# Side-chain swaps in a nanobody designed against a WXG100 family protein

The target was a WXG100 family type VII secretion target from Nonomuraea.

Target sequence: MADLMTDMVPNPLYEALREAEQKITPLIENATRAIEQSYKEFHSGRIWVGPTAKLFDAQLELHRSRVVRAGADILEDIREKMAGLPRQVDEKQALALTRQYDLR

Starting nanobody (VHH), numbered sequentially along the chain: QVQLVESGGGSVQAGGSLRLSCAASGSISSLLSMGWYRQAPGKQRELVAAISIGGRIRYADFVKGRFTISRDNAKNTVYLQMNSLKPEDTAVYYCKAVPLRPSSGSGDYDYWGQGTQVTVSS

Modelled complex:
């Protein structure tokens, strides 16, 4: 009976992508808040002004934009791939996906 | 919970313009993206335009520069400026919002508005 029935197991590719999503999401949130908080804290004391402070502000915003853009792009790609995958697959498919994507 | 309120739909003649607005409200975490989909009778809902928190913009091929999406992050509002409208653009336009932090870990994160009718007559 078990040999005639396809045992359904969690799709290992879906699960790997879900784990990545769960790890990346808070990193994006923290990066966005940390850059914003660092900017506010850097200027809250009103000690550092002038051309050097303006150059630092421009660099900070550039890095903020790069971090947020890269993270958002990655997360969108992960979620889009997950949406096109079945949540469960048979054991043969699971083994094939594990080998194809070098999953552990 | 996120609620989406669309506005700006209506009827125009071919060649005309409309501007759609969609404001997100409620218990809002950061939104990863916002955008517009449309559905004509007898057709599947299709992407029109989307903009991510990082500024990445996507347009469907049929837009061909006629529509421009923009976002006011401070107001959690997305706009769709539609120029050079054609009768083929007649559809219900739906706002979509994708939260950055999913509420349940489910694969279905999207919030949808109720839709606004756009009608373009010859």
């Amino acid at each position: 009976m078990a040999d005639l029935m396809t045992d359904m197991v969690p799709n290992p590719l879906y699960e790997a992508l879900r784990e990545a999503e769960q790890k990346i999401t808070p990193l994006i949130e923290n990066a966005t808040r940390a850059i914003e908080q660092s900017y506010k804290e850097f200027h809250s004391g009103r000690i550092w002004v002038g051309p050097t402070a303006k150059l630092f502000d421009a660099q900070l915003e550039l890095h903020r934009s790069r971090v947020v853009r890269a993270g958002a792009d990655i997360l969108e790609d992960i979620r889009e791939k997950m949406a096109g995958l079945p949540r469960q697959v048979d054991e043969k498919q699971a083994l094939a996906l594990t080998r194809q994507y070098d999953l552990r | 919970q996120v609620q989406l309120v669309e506005s700006g739909g209506g009827s125009v003649q071919a060649g005309g313009s409309l501007r759609l607005s969609c404001a997100a409200s409620g218990s809002i975490s950061s939104l990863l993206s916002m955008g517009w989909y449309r559905q004509a009778p007898g057709k599947q809902r299709e992407l029109v335009a989307a903009i991510s928190i990082g500024g990445r913009i996507r347009y469907a091929d049929f837009v061909k520069g006629r529509f421009t999406i923009s976002r006011d992050n401070a107001k959690n509002t997305v706009y769709l400026q539609m120029n050079s409208l054609k009768p083929e653009d007649t559809a219900v336009y739906y706002c979509k919002a994708v939260p950055l932090r999913p509420s349940s870990g489910s694969g279905d994160y999207d919030y949808w508005g109720q839709g606004t009718q756009v009608t373009v007559s010859s």

All structures and outcomes here were predicted rather than measured, and real binding may differ.

1. The L100F/S103G/S104G mutant scored above the starting design and became the parent sequence. In CDR3, Leu100 had rested against target Thr25, Ile28 and Glu29, whereas Phe100 met Glu29, Thr32 and Leu75, keeping the backbone hydrogen bond to Arg79. Binder positions 103 and 104 made no lasting contact before or after. Elsewhere, binder Arg101 reached target Pro26, and binder Tyr109 lost its hydrogen bond to target Glu21. Extending an aromatic ring to hydrophobic Leu75 may have helped, but that swap was not isolated.

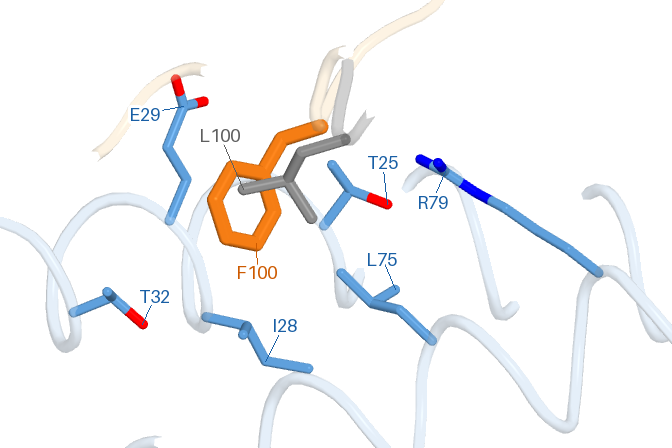
L100F beside target Thr25, Ile28, Glu29, Thr32, Leu75 and Arg79, with the old side chain gray, the new one orange and target residues blue. Only one of the repeated predictions is pictured each time, with dashes for its possible hydrogen bonds; the text goes by what most predictions agree on, which may be fewer bonds.

2. With R56F, the nanobody scored far below the parent sequence. Arg56 in CDR2 had formed salt bridges with target Asp73, Glu76 and Asp77, an acidic patch on one helix. The mutant could not be placed reliably on the target, probably because a neutral ring cannot replace that charge pairing.

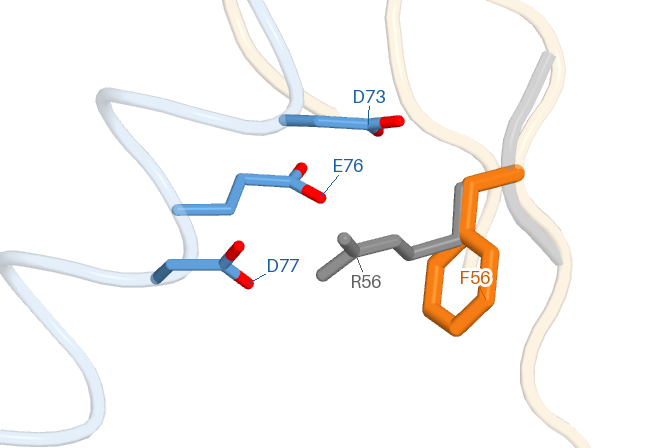
R56F overlaid on the parent pose, with target Asp73, Glu76 and Asp77.

3. S29T/L32W/S52I was expected to be a weaker binder than the parent sequence. In CDR1, Ser29 had grazed target Glu29 and Arg33, and Leu32 had lain against target Ala72 and Glu76, which Ser52 of CDR2 also brushed. No dependable complex emerged. Tryptophan and isoleucine may have crowded the same stretch of helix, although the effects could not be separated.

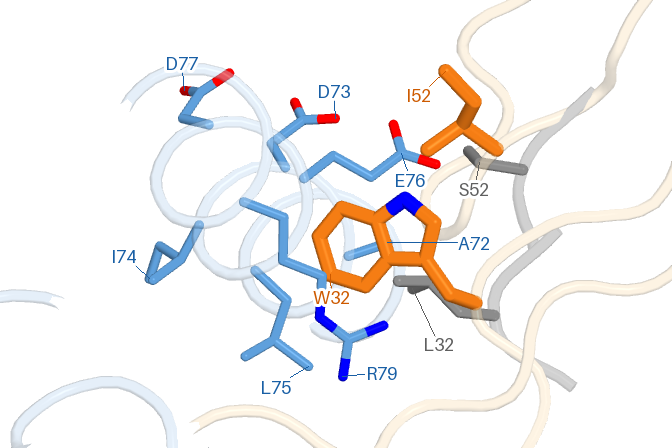
L32W and S52I overlaid on the parent pose, near target Ala72, Leu75, Glu76 and Arg79.

4. The S29D/P99L/F100M mutant scored below the parent sequence, and its position on the target was uncertain. Pro99 and Phe100 in CDR3 had both hydrogen-bonded to target Arg79 through the backbone. Removing the rigid proline could have loosened this segment, methionine lacked the ring's flat packing surface, and binder Asp29 may have been repelled by target Glu29.

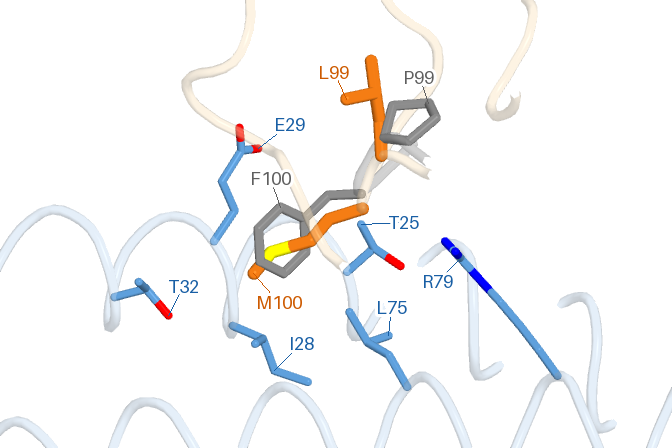
F100M and P99L with target Ile28, Glu29, Thr32, Leu75 and Arg79.

5. R56Y gave a much weaker predicted binder than the parent sequence. No convincing arrangement replaced the one in which binder Arg56 paired with target Asp73, Glu76 and Asp77. Tyrosine can donate a hydrogen bond but carries no positive charge, so a hydroxyl was apparently not enough for this patch.

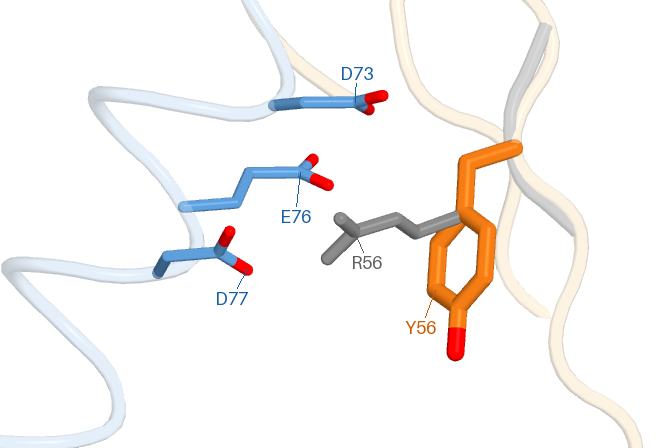
R56Y superimposed on the parent pose, facing target Asp73, Glu76 and Asp77.

6. The single swap F100E scored far below the parent sequence. Binder Phe100 had packed against target Glu29, Thr32 and Leu75, while the glutamate's contacts could not be established. A carboxylate there would probably pay a penalty for shedding water beside Leu75 and be repelled by Glu29.

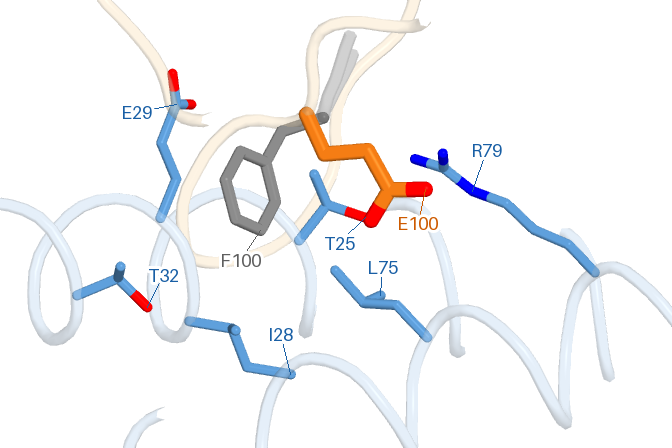
F100E overlaid on the parent pose, among target Ile28, Glu29, Thr32 and Leu75.

7. M34V/R56F/F100L was expected to bind much more weakly than the parent sequence and yielded no reliable complex. Met34 in CDR1 had made no steady target contact, whereas the other swaps removed the arginine facing the acidic patch and the ring touching target Leu75. Since R56F alone had caused a large drop, it could have accounted for this one.

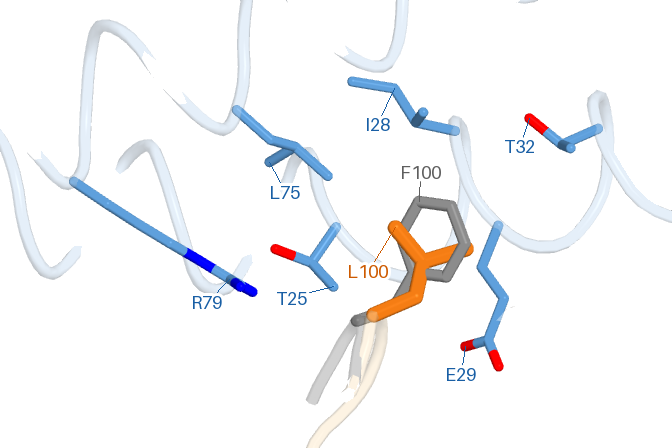
F100L superimposed on the parent pose, with target Thr25, Ile28, Glu29 and Leu75.

8. Introducing G54E put the mutant far below the parent sequence. Gly54 in CDR2 had sat just within reach of target Val68, Arg69 and Ala72, and the mutant had no well-defined placement. Although Arg69 offered an opposite charge, there may have been no room for glutamate, or the loop may have needed glycine's backbone freedom.

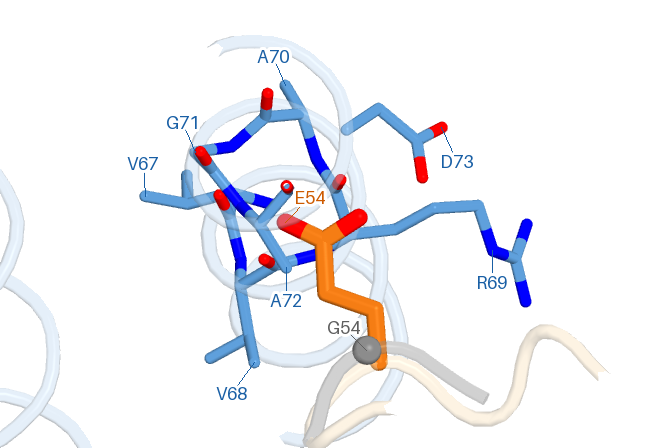
G54E overlaid on the parent pose, along target Val67 to Asp73.

9. S52N scored above the parent sequence and was carried forward. Ser52 in CDR2 had only skimmed target Ala72 and Glu76; asparagine packed against both and hydrogen-bonded to Asp73 and Glu76. Its longer amide side chain probably reached carboxylates that serine could not. Binder Arg101 and Gly103 also gained backbone hydrogen bonds to target Arg79 and Glu21, respectively. In exchange, Phe100 left target Thr32, and Arg101 lost its contact with target Pro26 and its salt bridge to Glu29.

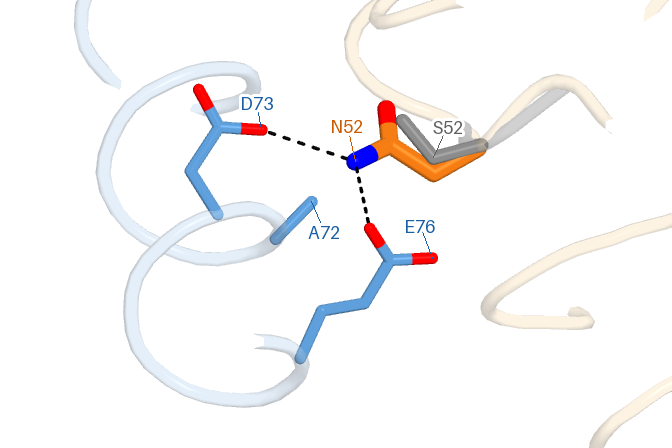
S52N with target Ala72, Asp73 and Glu76.

10. The G105D mutant scored about level with the parent sequence and was not kept. Gly105 in CDR3 had made glancing contact with target Glu21 and Arg79. Aspartate formed a hydrogen bond to target Tyr14 and salt bridges with Arg18 and Arg87, while binder Gly103 lost its backbone bond to Glu21. That loss, together with the cost of stripping water from charged groups, may have offset the gains.

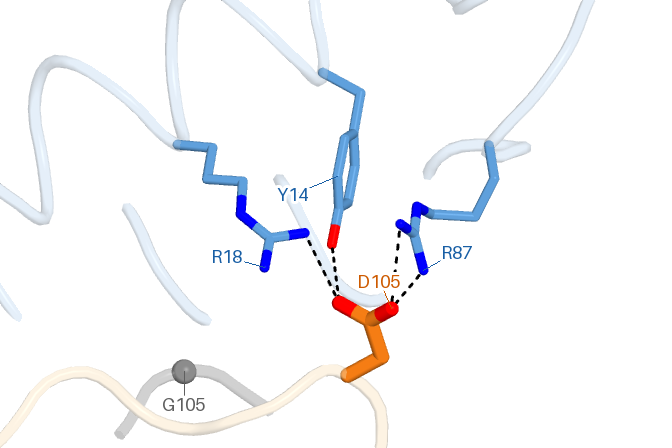
G105D with target Tyr14, Arg18 and Arg87, the parent overlaid on the mutant pose.

11. A much weaker binder than the parent sequence was predicted for L32V/P99G/S106A. Binder Leu32 had covered target Ala72, Leu75 and Glu76, Pro99 had made a backbone bond to target Arg79, and Ser106 had scarcely reached target Arg87. The mutant's pose was too uncertain to interpret. Shorter packing from valine and a floppier CDR3 from glycine were both plausible causes.

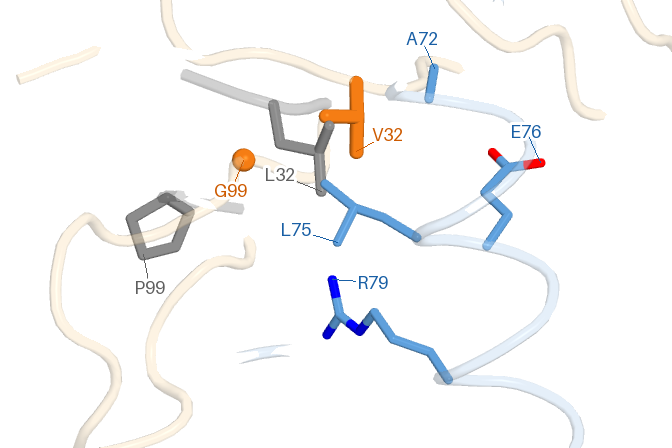
L32V and P99G with target Ala72, Leu75, Glu76 and Arg79.

12. I53V was expected to be a stronger binder and became the new parent sequence. Both side chains at this CDR2 position rested on target Val68, so the local contact did not explain the gain. Elsewhere, binder Ser29 gained a hydrogen bond to target Arg33, Leu32 reached target Arg79, and Arg56 bonded to the backbone of target Asp73, while Asn52 stopped packing against target Ala72. The smaller valine may have let the loops settle more favorably.

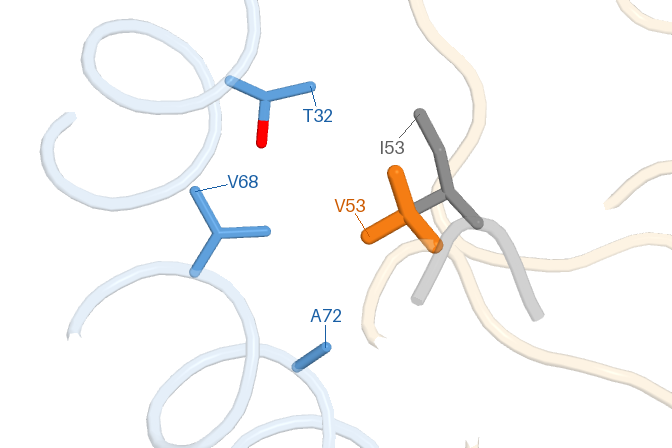
I53V with target Thr32, Val68 and Ala72.

13. G54A/R56Q/P102L scored far below the parent sequence, with no trustworthy pose. The swaps added a methyl group near target Val68, Arg69 and Ala72, neutralized the side chain facing the acidic patch, and replaced a CDR3 proline that had lain against target Glu21, Gln22 and Thr25. Loss of charge would fit the other results at binder position 56, though glutamine was not tested alone.

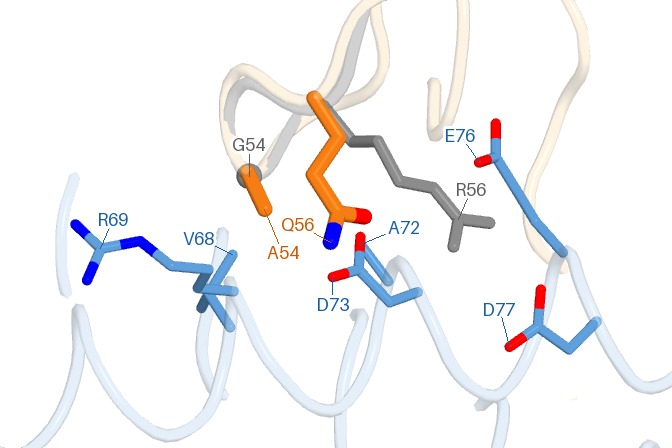
R56Q and G54A overlaid on the parent pose, with target Val68, Arg69, Ala72, Asp73, Glu76 and Asp77.

14. For S29L/V53I/F100L, the prediction was a weaker binder than the parent sequence. Binder Leu29 lost the serine's hydrogen bond to target Arg33, and Ile53 only grazed target Thr32, Val68 and Ala72. Leu100 kept target Ile28, Glu29 and the Arg79 backbone bond but gave up Thr25 and Leu75. Binder Arg101 traded its own bond to Arg79 for a salt bridge with Glu29, and Pro102 withdrew from target Gln22 and Thr25. With losses in every CDR, no single swap could be blamed.

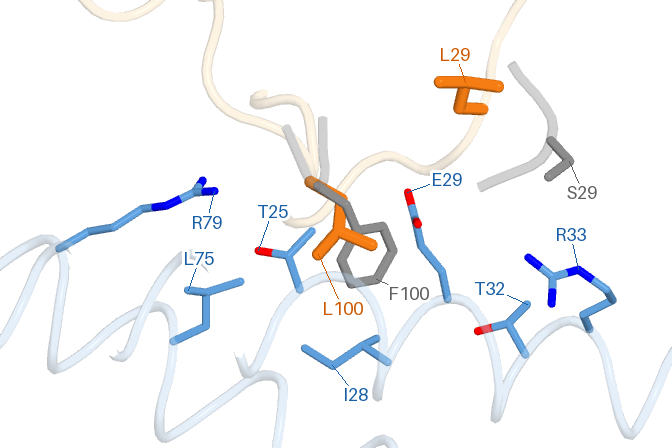
F100L and S29L with target Thr25, Ile28, Glu29, Arg33 and Leu75.

15. The S29I/S33Y/R58K mutant scored far below the parent sequence and could not be positioned with confidence. Binder Ser29 had hydrogen-bonded to target Arg33, Ser33 had lightly touched target Glu76, and Arg58 in CDR2 had formed a salt bridge with target Glu80. Isoleucine lacked the hydroxyl, tyrosine added bulk, and lysine kept the charge without arginine's forked geometry; any of these could have mattered.

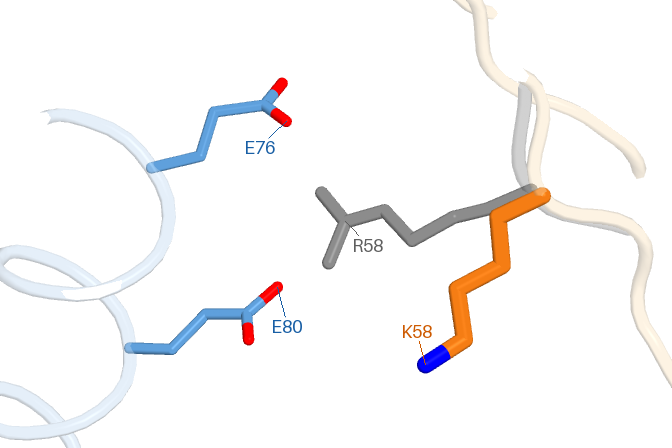
R58K superimposed on the parent pose, with target Glu76 and Glu80.

16. F100W was expected to be a far weaker binder than the parent sequence. Tryptophan retained target Ile28, Leu75 and the backbone bond to Arg79, but touched Gly71 and Ala72 in place of Thr25 and Glu29. Although binder Arg101 regained its salt bridge with Glu29, Ser29 lost target Arg33, and Leu32 lost target Leu75 and Arg79. The larger ring seemed to make room for itself at the expense of CDR1.

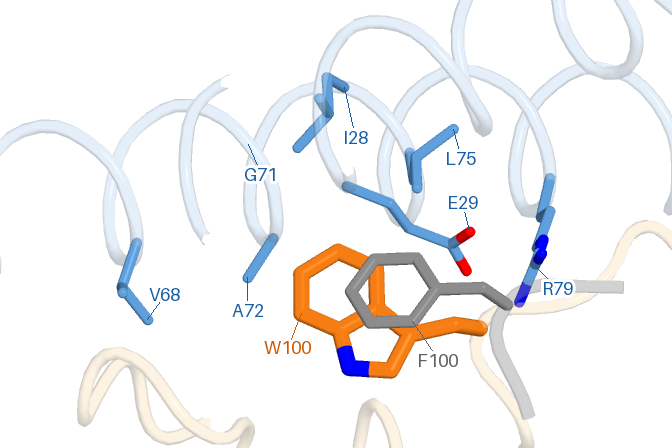
F100W with target Ile28, Glu29, Gly71, Ala72, Leu75 and Arg79.

17. The reversion N52S scored far below the parent sequence. Binder Asn52 had hydrogen-bonded to target Asp73 and Glu76, and with serine no clear binding mode was found. This supported the inference that the amide's reach mattered, now with valine at binder position 53.

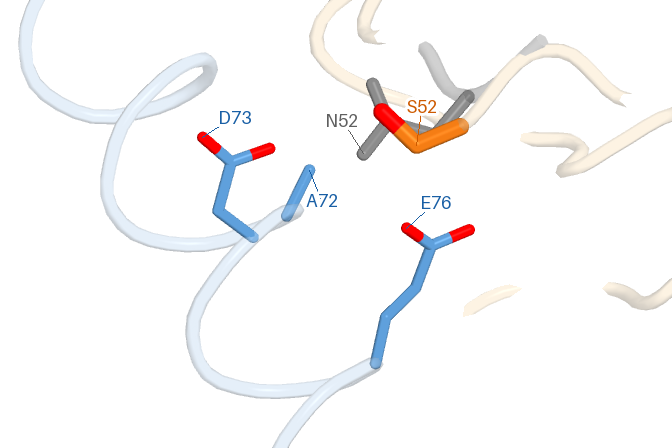
N52S overlaid on the parent pose, with target Ala72, Asp73 and Glu76.

The best design was mutant 12, which carried S52N/I53V/L100F/S103G/S104G. It scored far above the starting nanobody, and its interface was predicted with moderate confidence.

Final sequence: QVQLVESGGGSVQAGGSLRLSCAASGSISSLLSMGWYRQAPGKQRELVAAINVGGRIRYADFVKGRFTISRDNAKNTVYLQMNSLKPEDTAVYYCKAVPFRPGGGSGDYDYWGQGTQVTVSS

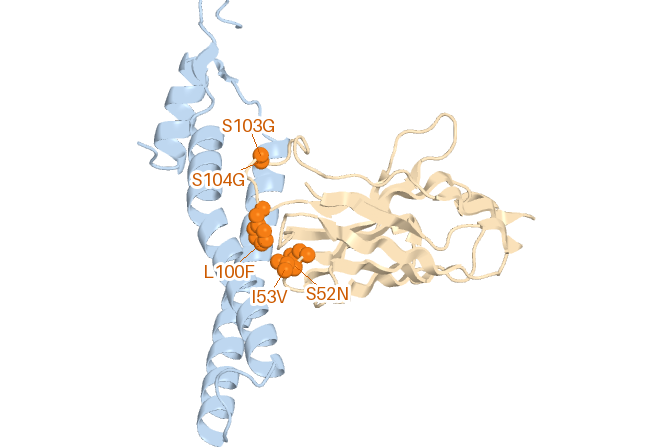
The final complex, with the target pale blue, the binder pale orange and side chains that differ from the start as orange spheres.

Against this target, the predictions favored positive charge and hydrogen-bond donors in CDR2, facing the acidic side of one helix. Binder Arg56 paired with target Asp73, Glu76 and Asp77, binder Asn52 bonded to Asp73 and Glu76, and binder Arg58 met target Glu80. Beside these, they favored hydrophobic side chains of matched size: Val53 against target Val68, and Phe100 between the helices at target Thr25, Ile28, Glu29 and Leu75.

Other features were supported only by contacts or combined swaps. In CDR1, Ser29 bonded to target Arg33, and Leu32 covered target Ala72, Leu75 and Arg79. In CDR3, Pro99 to Arg101 made backbone bonds to target Arg79, Pro102 lay against target Glu21, Gln22 and Thr25, and Gly103 and Gly104 bonded to target Glu21.

The predictions disfavored neutral aromatic residues at binder position 56, serine at 52, glutamate at 54, and glutamate or tryptophan at 100. New salt bridges from position 105 brought no clear benefit, so added contacts did not by themselves make a stronger predicted binder.